The starting design is an antibody Fv modelled against a 4Fe-4S domain-containing protein. Its light chain (LC) lies mostly along target helices, while its heavy chain (HC) covers the end of one helix and a nearby loop.

Target sequence: MILNPESEVLEELAKSILLAARTAPKAKGVDDIVTALVEKQDIETLASTMERLADEKGPGFAFLKRDAANLRNAGAVILIGVKTSGAAGLDCGACGFKTCAEMLDRQKVEVEFRGPNCMLKHVDLGIAIGAAAAKAKDFCIDNRVMYSIGAAARVSFMQDAHVVFGIPLSVTGKNIFFDRK

Starting design: VH: DVQLQESGPSLVKPSQTLSLTCSVTGDSVIVSSWSWIRKFPGNRLEYMGYVGYSGNTKYNPSLKSRISITRDTSKNQYYLDLNSVTTEDTATYYCANRYFDYWGQGTLVTVSA VL: DIVLTQSPATLSVTPGNSVSLSCRASQSVVGLLHWYQQKSHESPRLLIKYTRIRASGIPSRFRGRGRGTRFRLSINSVETEDFGMYFCQQVKKLPSTFGGGTKLEIK

Folding the sequences together gives this model.
């Protein structure tokens, strides 16, 4: 008899959740999505990085410390990001530039994330994140999509990606990611 | 690629203020944190402090009464001012970015009468 | 302040052999530890960030490991260009601090 076995499968279900991100539709079929499962040994490094970022960014970013506490309590953590290899070629202006060539020639800015990027790559990322969150819901896995985990992951483990978001996962009797304490 | 270059005097007299400039190319000083580090004779490295993207600063407590790190976003530069120097402030001074993957070449500042 | 103690102070090696450098922290820095190489008259060069991640352009013969208070930098099959000073740095607690360095020299 194995008591309370559901937590034993969380990491495998996390990989299944990432399948939803992998197979989500992408503009023109170009797959720039990157995914990762955070290993348990790296959780505290990631949380400490979030706390360091809070100190660097200033008082308006104290939520990074609260999110670091949530990360430490998660059963698993997945990362979904996008690297960009170009633009869709539509010259649509949504990225803030009149042409894709102008955007691609712009000197890149790098803070936690790197840009500018084609708007459709950010849409691809959002669809992938949404698909992953929906699959986590189908598995009855508590989760919360977090910029903060992504920012810390991008500056430490995933610098090749341009934008990253994190999704902590939990299978306890309470959804801890929306706890007011 | 990001490039950093220190500039300023190579000789400063005791009790004066040491003032250095770091010129940044390939990135904007307003979007990141920028650090000063010094290396003393004998290979000891000391982190001095940073100025963050919002203009906030944090300094090594051993220096906090003497150090000021500021920036000028129109010139894409940031600065080190170290007040009331002594011969123990003789060191090679480096500027570096937030990830410490880009460093300036270093500038030797000698504090001597 | 977190004190980083590097050992040995000097390490002599014949090119082609492998070495391991030690960095010990006075309190846990978790995995927020970087490694640098510095050759004479040059600025520090970031080798390893966050204990295990090689910086851009760093050859795979450089590997980092450790956690908490004990860290190691390994260099497999040392090349002549690898001789110089090596420093560790913790970035968990302000002020950030550096180790005293290990000099890697030809035997």
């Amino acid at each position: 008899m194995i008591l309370n076995p559901e937590s034993e499968v969380l990491e495998e279900l996390a990989k299944s959740i990432l399948l939803a991100a992998r197979t989500a539709p992408k503009a023109k079929g170009v797959d720039d999505i990157v995914t990762a499962l955070v290993e348990k040994q790296d959780i505290e490094t990631l949380a400490s990085t979030m706390e360091r970022l809070a100190d660097e960014k200033g008082p308006g970013f104290a939520f990074l410390k609260r999110d670091a506490a949530n990360l430490r309590n998660a059963g698993a953590v997945i990362l979904i990001g996008v690297k960009t290899s170009g633009a869709a070629g539509l010259d649509c202006g949504a990225c803030g530039f009149k042409t894709c060539a102008e955007m691609l020639d712009r000197q890149k800015v790098e803070v936690e994330f790197r840009g500018p990027n084609c708007m459709l790559k950010h849409v691809d990322l959002g669809i992938a994140i949404g698909a992953a969150a929906a699959k986590a819901k189908d598995f009855c896995i508590d989760n919360r999509v977090m910029y903060s985990i992504g920012a810390a992951a991008r500056v430490s483990f995933m610098q090749d990606a341009h934008v990253v978001f994190g999704i902590p996962l939990s299978v306890t009797g309470k959804n801890i990611f929306f706890d007011r304490k | 690629d990001v490039q950093l270059q220190e500039s300023g005097p190579s000789l400063v007299k005791p009790s004066q203020t040491l003032s250095l400039t770091c010129s940044v190319t390939g990135d904007s000083v307003i979007v990141s944190s920028w650090s000063w580090i010094r290396k003393f004779p004998g290979n000891r490295l000391e982190y001095m402090g940073y100025v963050g993207y919002s203009g906030n600063t944090k300094y090594n407590p051993s220096l906090k009464s003497r150090i000021s790190i500021t920036r000028d976003t129109s010139k894409n530069q940031y600065y080190l001012d170290l007040n009331s120097v002594t011969t123990e402030d003789t060191a090679t001074y480096y500027c570096a970015n937030r990830y410490f993957d880009y460093w300036g070449q270093g500038t030797l500042v000698t504090v001597s009468a | 302040d977190i004190v980083l103690t590097q050992s040995p102070a000097t390490l002599s090696v014949t090119p082609g052999n492998s070495v391991s450098l030690s960095c010990r922290a006075s309190q846990s820095v978790v995995g927020l530890l970087h490694w640098y190489q510095q050759k004479s008259h040059e600025s520090p060069r970031l080798l390893i960030k966050y204990t295990r991640i090689r910086a851009s352009g760093i050859p795979s013969r450089f590997r980092g490991r450790g956690r908490g208070t004990r860290f190691r930098l390994s260099i497999n099959s040392v090349e002549t260009e690898d001789f110089g000073m090596y420093f560790c740095q913790q970035v968990k607690k302000l002020p950030s601090t550096f180790g005293g360095g290990t000099k890697l020299e030809i035997k």

Residues are numbered sequentially along each chain, without an antibody numbering scheme. HC R98 forms salt bridges with target E56 and E112, and LC R52 forms one with target D42. LC V30 and L32 rest on the helix around target T45, while LC Y50 and I53 meet target S156 and F157.

All structures and outcomes here are computed, with each verdict coming from a model's assessment of the interface and none from an experiment. Each mutant is compared with its parent, the best design so far.

## Mutant 1: LC 32 and 52

LC L32 in CDR-L1 touches target T45 and S48, and LC R52 in CDR-L2 pairs with target D42. What does LC L32->N/R52->Y do?

Result: It is predicted to bind far worse, with no reliable placement on the target. Losing a hydrophobic contact or a charge pair could each be responsible.

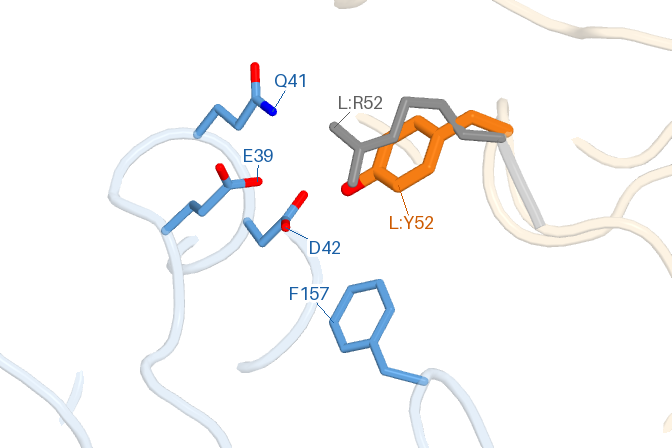
LC R52->Y, overlaid on the parent's pose near target E39, Q41, D42 and F157, with the old side chain gray, the new one orange and target residues blue. Only one of the repeated predictions is pictured each time, with dashes for its possible hydrogen bonds; the text goes by what most predictions agree on, which may be fewer bonds.

## Mutant 2: HC 98 and LC 32

HC R98 in CDR-H3 bridges to target E56 and E112, while LC L32 meets target T45 and S48. How does HC R98->L/LC L32->H fare?

Result: It underperforms badly in silico, and its pose is uncertain. Leucine cannot keep the salt bridges, though the histidine may share the blame.

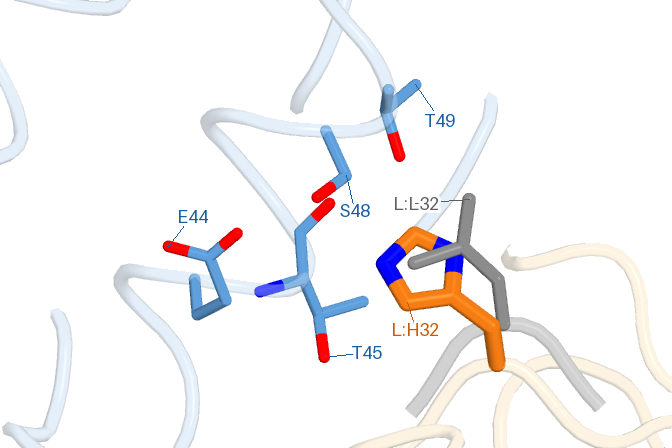
LC L32->H beside target E44, T45, S48 and T49.

## Mutant 3: LC 50

LC Y50 in CDR-L2 leans against target S156. What happens with LC Y50->K?

Result: Predicted binding is far worse, and the model settles on no dependable pose. A flexible, charged chain may be a poor replacement for the ring's broad surface.

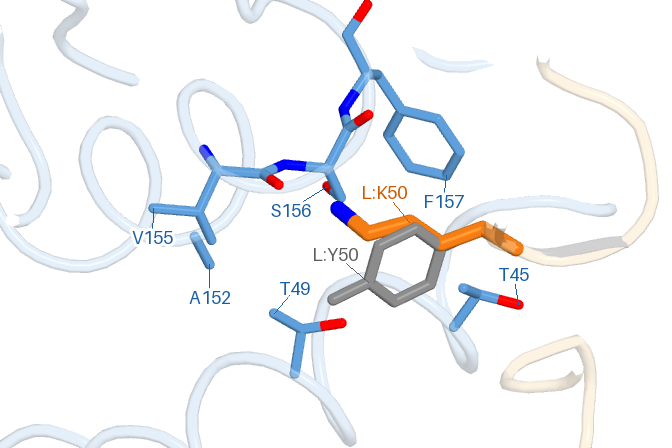
LC Y50->K, overlaid on the parent's pose near target T45, T49, V155, S156 and F157.

## Mutant 4: LC 32

What if LC L32->R alone replaces the leucine against target T45 and S48?

Result: The mutant falls far behind the parent in silico and cannot be placed with confidence. Arginine may be too long here, and it brings positive charge near target R52.

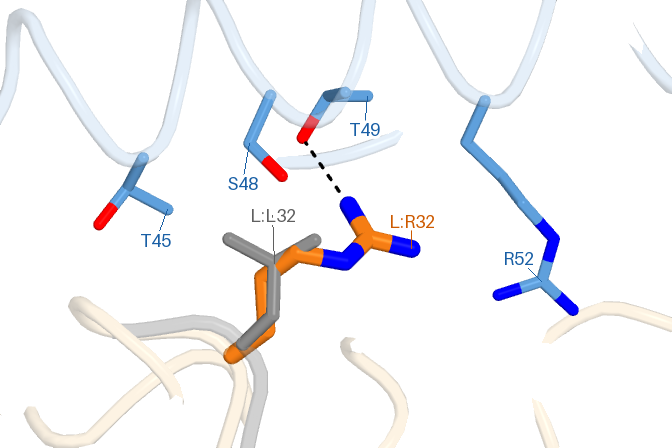
LC L32->R with target T45, S48, T49 and R52.

## Mutant 5: HC 29 and LC 94

Neither HC V29 in CDR-H1 nor LC L94 in CDR-L3 consistently touches the target. What comes of HC V29->I/LC L94->F?

Result: It is predicted to bind better and becomes the parent. Neither new residue makes steady contact, but HC Y53 gains contact with target E56 and E112, including a hydrogen bond to the latter, while HC V31 loses target V109. The effect may be indirect, through loop positioning, and cannot be assigned to either substitution.

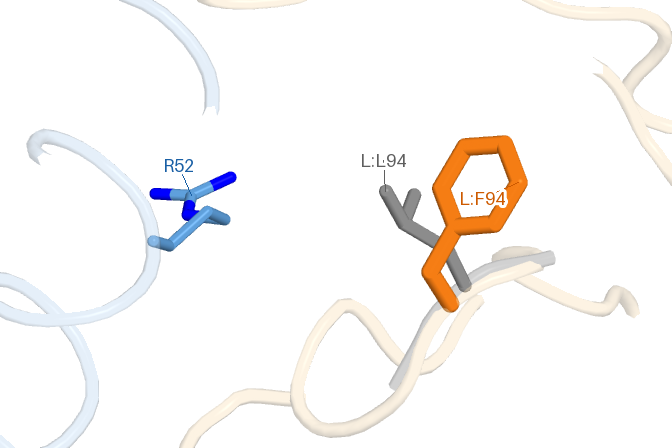
LC L94->F with target R52.

## Mutant 6: HC 56 and LC 50

In this parent, HC N56 in CDR-H2 hydrogen-bonds to the backbone of target D55 and E56. LC Y50 touches target S156 and hydrogen-bonds to target R52. How does HC N56->Y/LC Y50->E compare?

Result: It underperforms by a wide margin in silico, leaving no trustworthy pose. Lost hydrogen bonds and lost ring contact are both plausible causes.

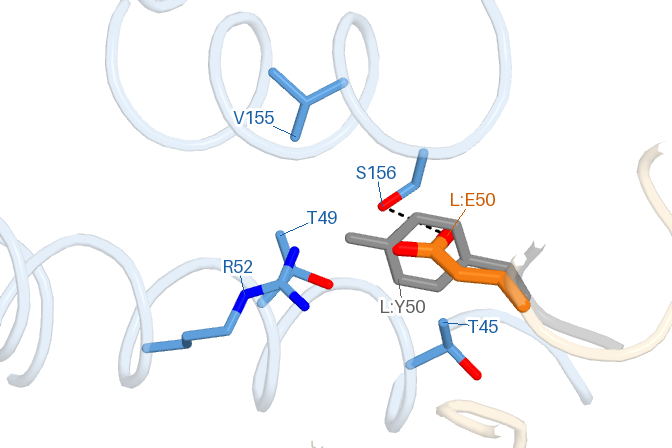
LC Y50->E among target T45, T49, R52, V155 and S156.

## Mutant 7: HC 50

HC Y50 in CDR-H2 lies against target E56 and hydrogen-bonds to the backbone of target D55. What does HC Y50->E do?

Result: It is predicted to bind far worse. The glutamate finds no steady partner, and HC Y53 loses packing against target E56 and E112. A new salt bridge from LC R52 to target E39 does not compensate. The acidic target patch probably repels another negative charge.

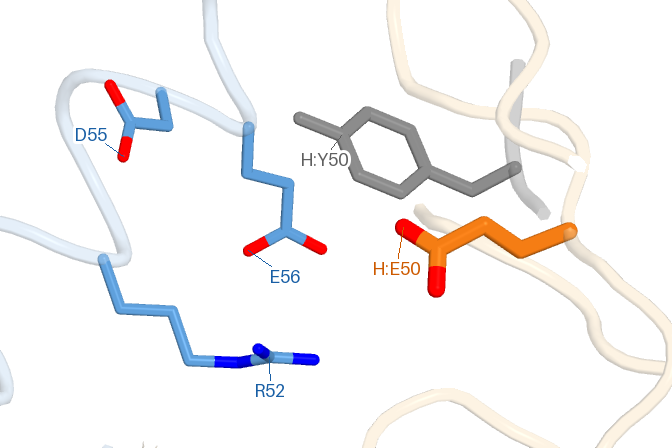
HC Y50->E near target R52, D55 and E56.

## Mutant 8: LC 32

How does LC L32->W fare in place of the leucine touching target T45 and S48?

Result: Computed binding is much worse, with no convincing pose. Tryptophan is also hydrophobic, so its bulk is the likely problem.

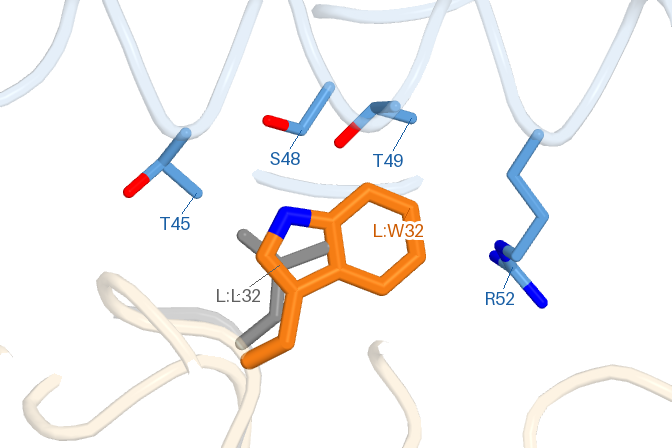
LC L32->W beside target T45, S48, T49 and R52.

## Mutant 9: HC 98

In the current parent, HC R98 forms a salt bridge with target E56. What follows from HC R98->Y?

Result: The mutant strongly underperforms in silico. Tyrosine still touches target E56, but the pose shifts and HC Y50 and Y53 lose contacts. The charge pair may help hold the neighbouring loop in position.

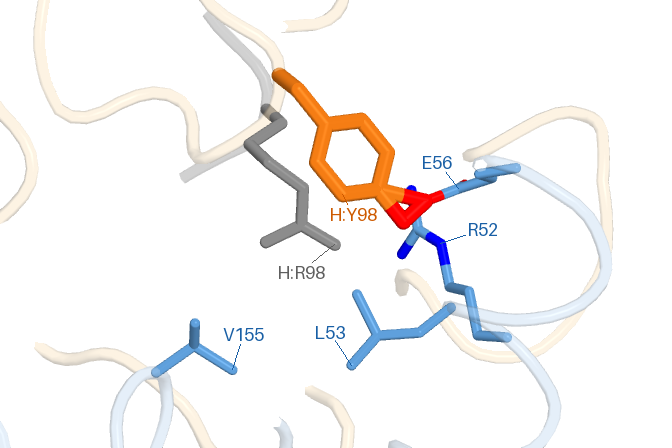
HC R98->Y with target R52, L53, E56 and V155.

## Mutant 10: LC 32

LC L32->Q puts a polar side chain of similar size where leucine meets target T45 and S48. What is the effect?

Result: It is predicted to bind worse. Glutamine hydrogen-bonds to target T49, R52 and the T45 backbone, but these bonds may not repay the lost packing and the cost of stripping water from an amide.

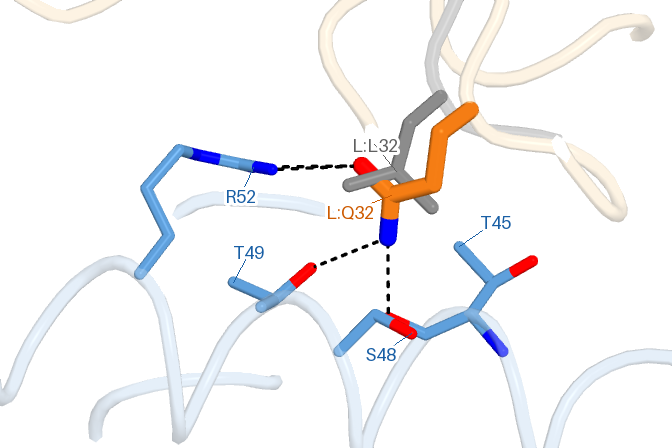
LC L32->Q near target T45, S48, T49 and R52.

## Mutant 11: HC 33

HC S33 in CDR-H1 only grazes target E56. What does HC S33->R bring?

Result: It underperforms the parent in silico. Arginine makes a salt bridge with target E56 but sits close to positively charged target R52, and HC Y50 and Y53 lose their packing against E56. Repulsion and crowding may outweigh the new pair.

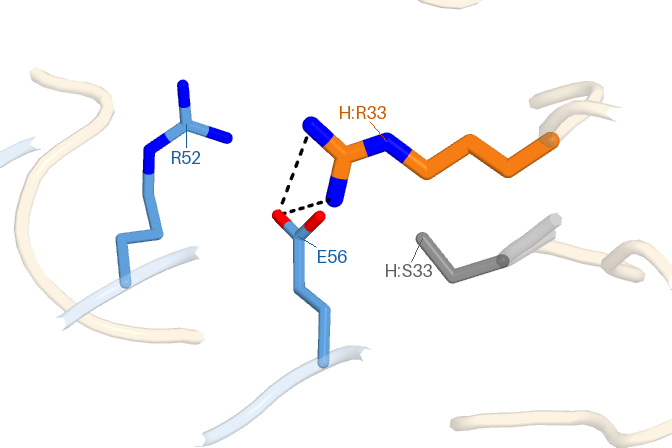
HC S33->R with target R52 and E56.

## Mutant 12: HC 99 and LC 30

HC Y99 in CDR-H3 touches target V155 and hydrogen-bonds to the backbone of target V111. LC V30 in CDR-L1 rests on target E44 and T45. What about HC Y99->I/LC V30->L?

Result: Predicted binding is about the same, so the parent stays. The pose differs, with HC I99 against target E56 and LC L30 against target S156 and F157. The tie therefore says little about how either fits the original arrangement.

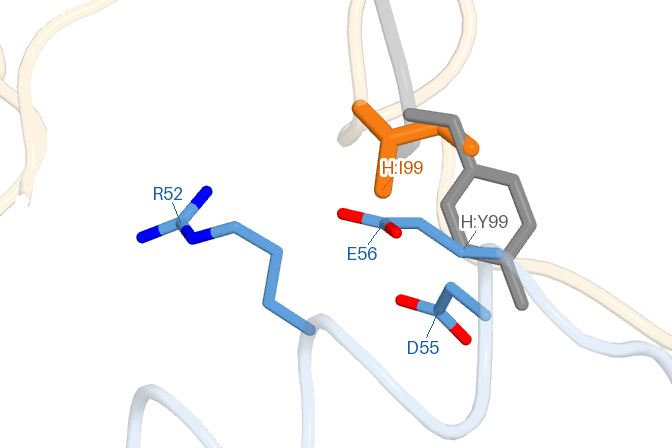
HC Y99->I near target R52, D55 and E56, with the parent overlaid on the mutant's pose.

## Mutant 13: LC 32 and 91

LC L32 contacts target T45 and S48, and LC V91 in CDR-L3 lies against target R52. How does LC L32->H/V91->D do?

Result: It roughly matches the parent in silico and is not kept. Histidine nestles against the helix with hydrogen bonds to target S48, R52 and the T45 backbone, while aspartate forms a salt bridge with target R52. HC Y50 and Y53 lose some contact, so gains and losses may cancel.

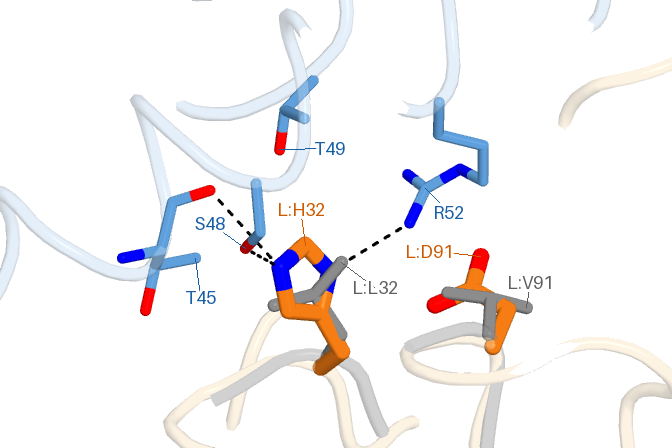
LC L32->H/V91->D with target T45, S48, T49 and R52.

## Mutant 14: HC 98

What happens when HC R98->W replaces the arginine paired with target E56?

Result: It is predicted to bind far worse, and no reliable pose emerges. As with tyrosine, a large ring seems unable to stand in for the charge.

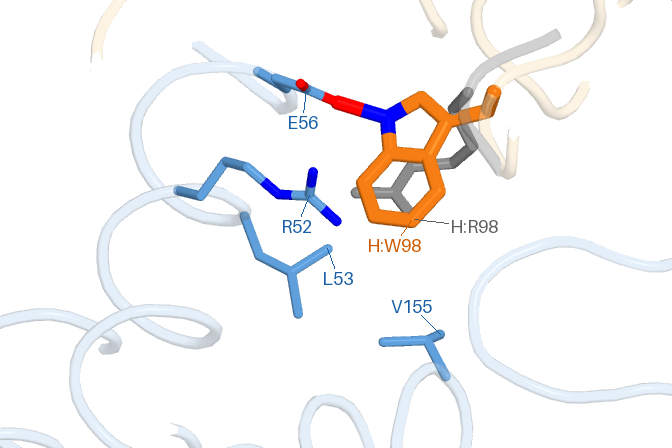
HC R98->W among target R52, L53, E56 and V155.

## Mutant 15: HC 33

HC S33 makes only glancing contact with target E56. How does HC S33->N compare?

Result: The two are about level in silico, and the parent is retained. Asparagine also just brushes target E56. HC Y50 and Y53 lose contacts as they did with HC S33->R, so those losses alone do not explain the outcomes.

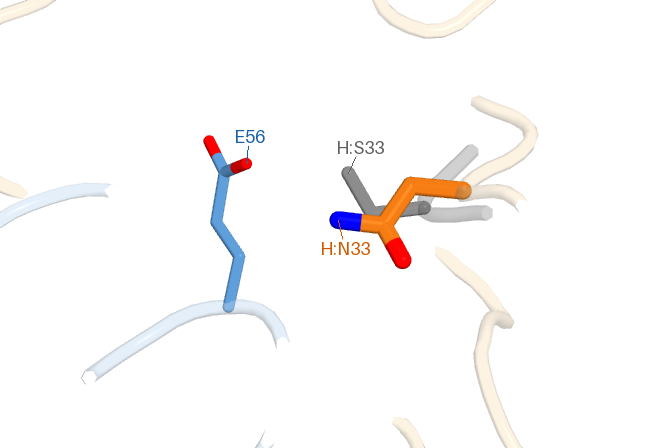
HC S33->N beside target E56.

## Mutant 16: LC 91

LC V91 sits against target R52. What does LC V91->D do by itself?

Result: It outperforms the parent in silico and is carried forward. Aspartate keeps the contact with target R52 and adds a salt bridge, the likely source of the gain. HC S33 and R98 also engage target E56 more closely. Since mutant 13 only tied, its LC L32->H appears to have offset this benefit.

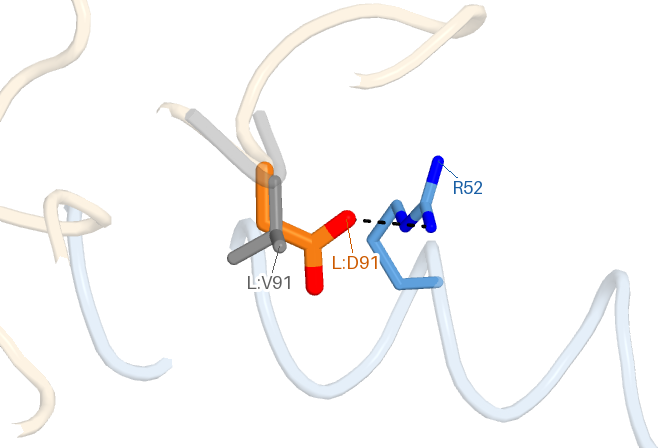
LC V91->D with target R52.

## Mutant 17: HC 56 and 98

HC N56 hydrogen-bonds to the backbone of target D55 and E56. HC R98 pairs with target E56 but also lies near the like charge of target R52. What does HC N56->Y/R98->L do?

Result: It is predicted to bind worse than its parent. Tyrosine now touches target G58 and P59, and leucine touches target E56. This packing apparently fails to replace the backbone hydrogen bonds and salt bridge, though the two costs cannot be separated.

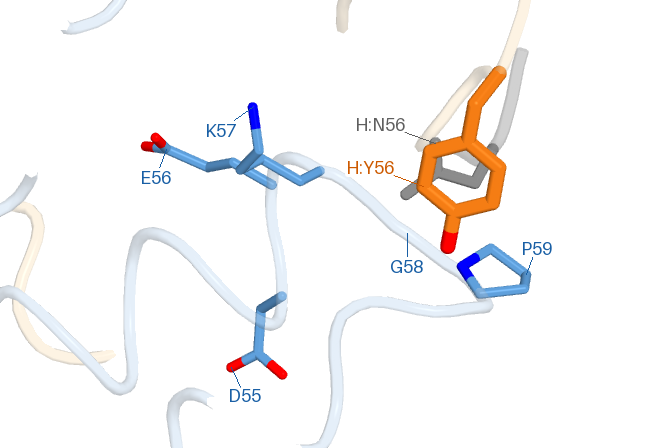
HC N56->Y near target D55, E56, K57, G58 and P59.

## The final design

The best design is mutant 16, carrying HC V29->I/LC V91->D/LC L94->F. It is predicted to bind far better than the start, with a confidently modelled interface.

Final sequence: VH: DVQLQESGPSLVKPSQTLSLTCSVTGDSIIVSSWSWIRKFPGNRLEYMGYVGYSGNTKYNPSLKSRISITRDTSKNQYYLDLNSVTTEDTATYYCANRYFDYWGQGTLVTVSA VL: DIVLTQSPATLSVTPGNSVSLSCRASQSVVGLLHWYQQKSHESPRLLIKYTRIRASGIPSRFRGRGRGTRFRLSINSVETEDFGMYFCQQDKKFPSTFGGGTKLEIK

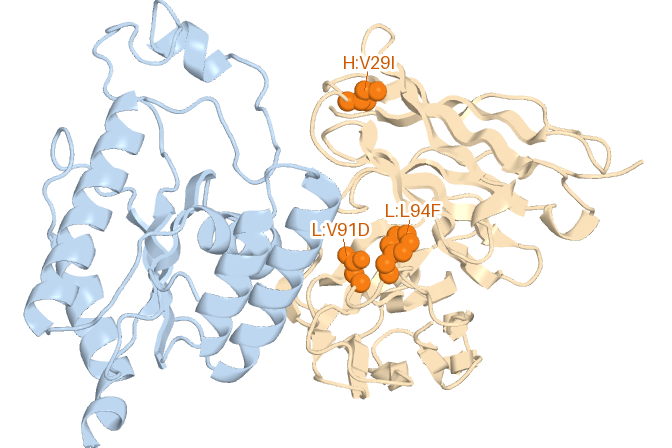
The final complex, with the target pale blue, the binder pale orange and side chains that differ from the start as orange spheres.

## What this target wants

The predictions favor matching two opposite charges on one target helix: aspartate at LC 91 for target R52, and arginine at HC 98 for target E56. Around E56 they favor tyrosine at HC 50 and a small polar residue at HC 33. The best design also keeps the backbone hydrogen bonds of HC N56 and the salt bridge from LC R52 to target D42, although neither position was changed alone.

Against target T45 and S48, leucine is the preferred residue among those tried at LC 32, and tyrosine at LC 50 suits the surface near target S156. HC I29 and LC F94 are favored as a pair, without steady contacts of their own.

The predictions argue against bulky or polar replacements at LC 32, charges at LC 50, glutamate at HC 50, arginine at HC 33 and uncharged residues at HC 98. An extra hydrogen bond or salt bridge is most promising when the existing packing largely survives.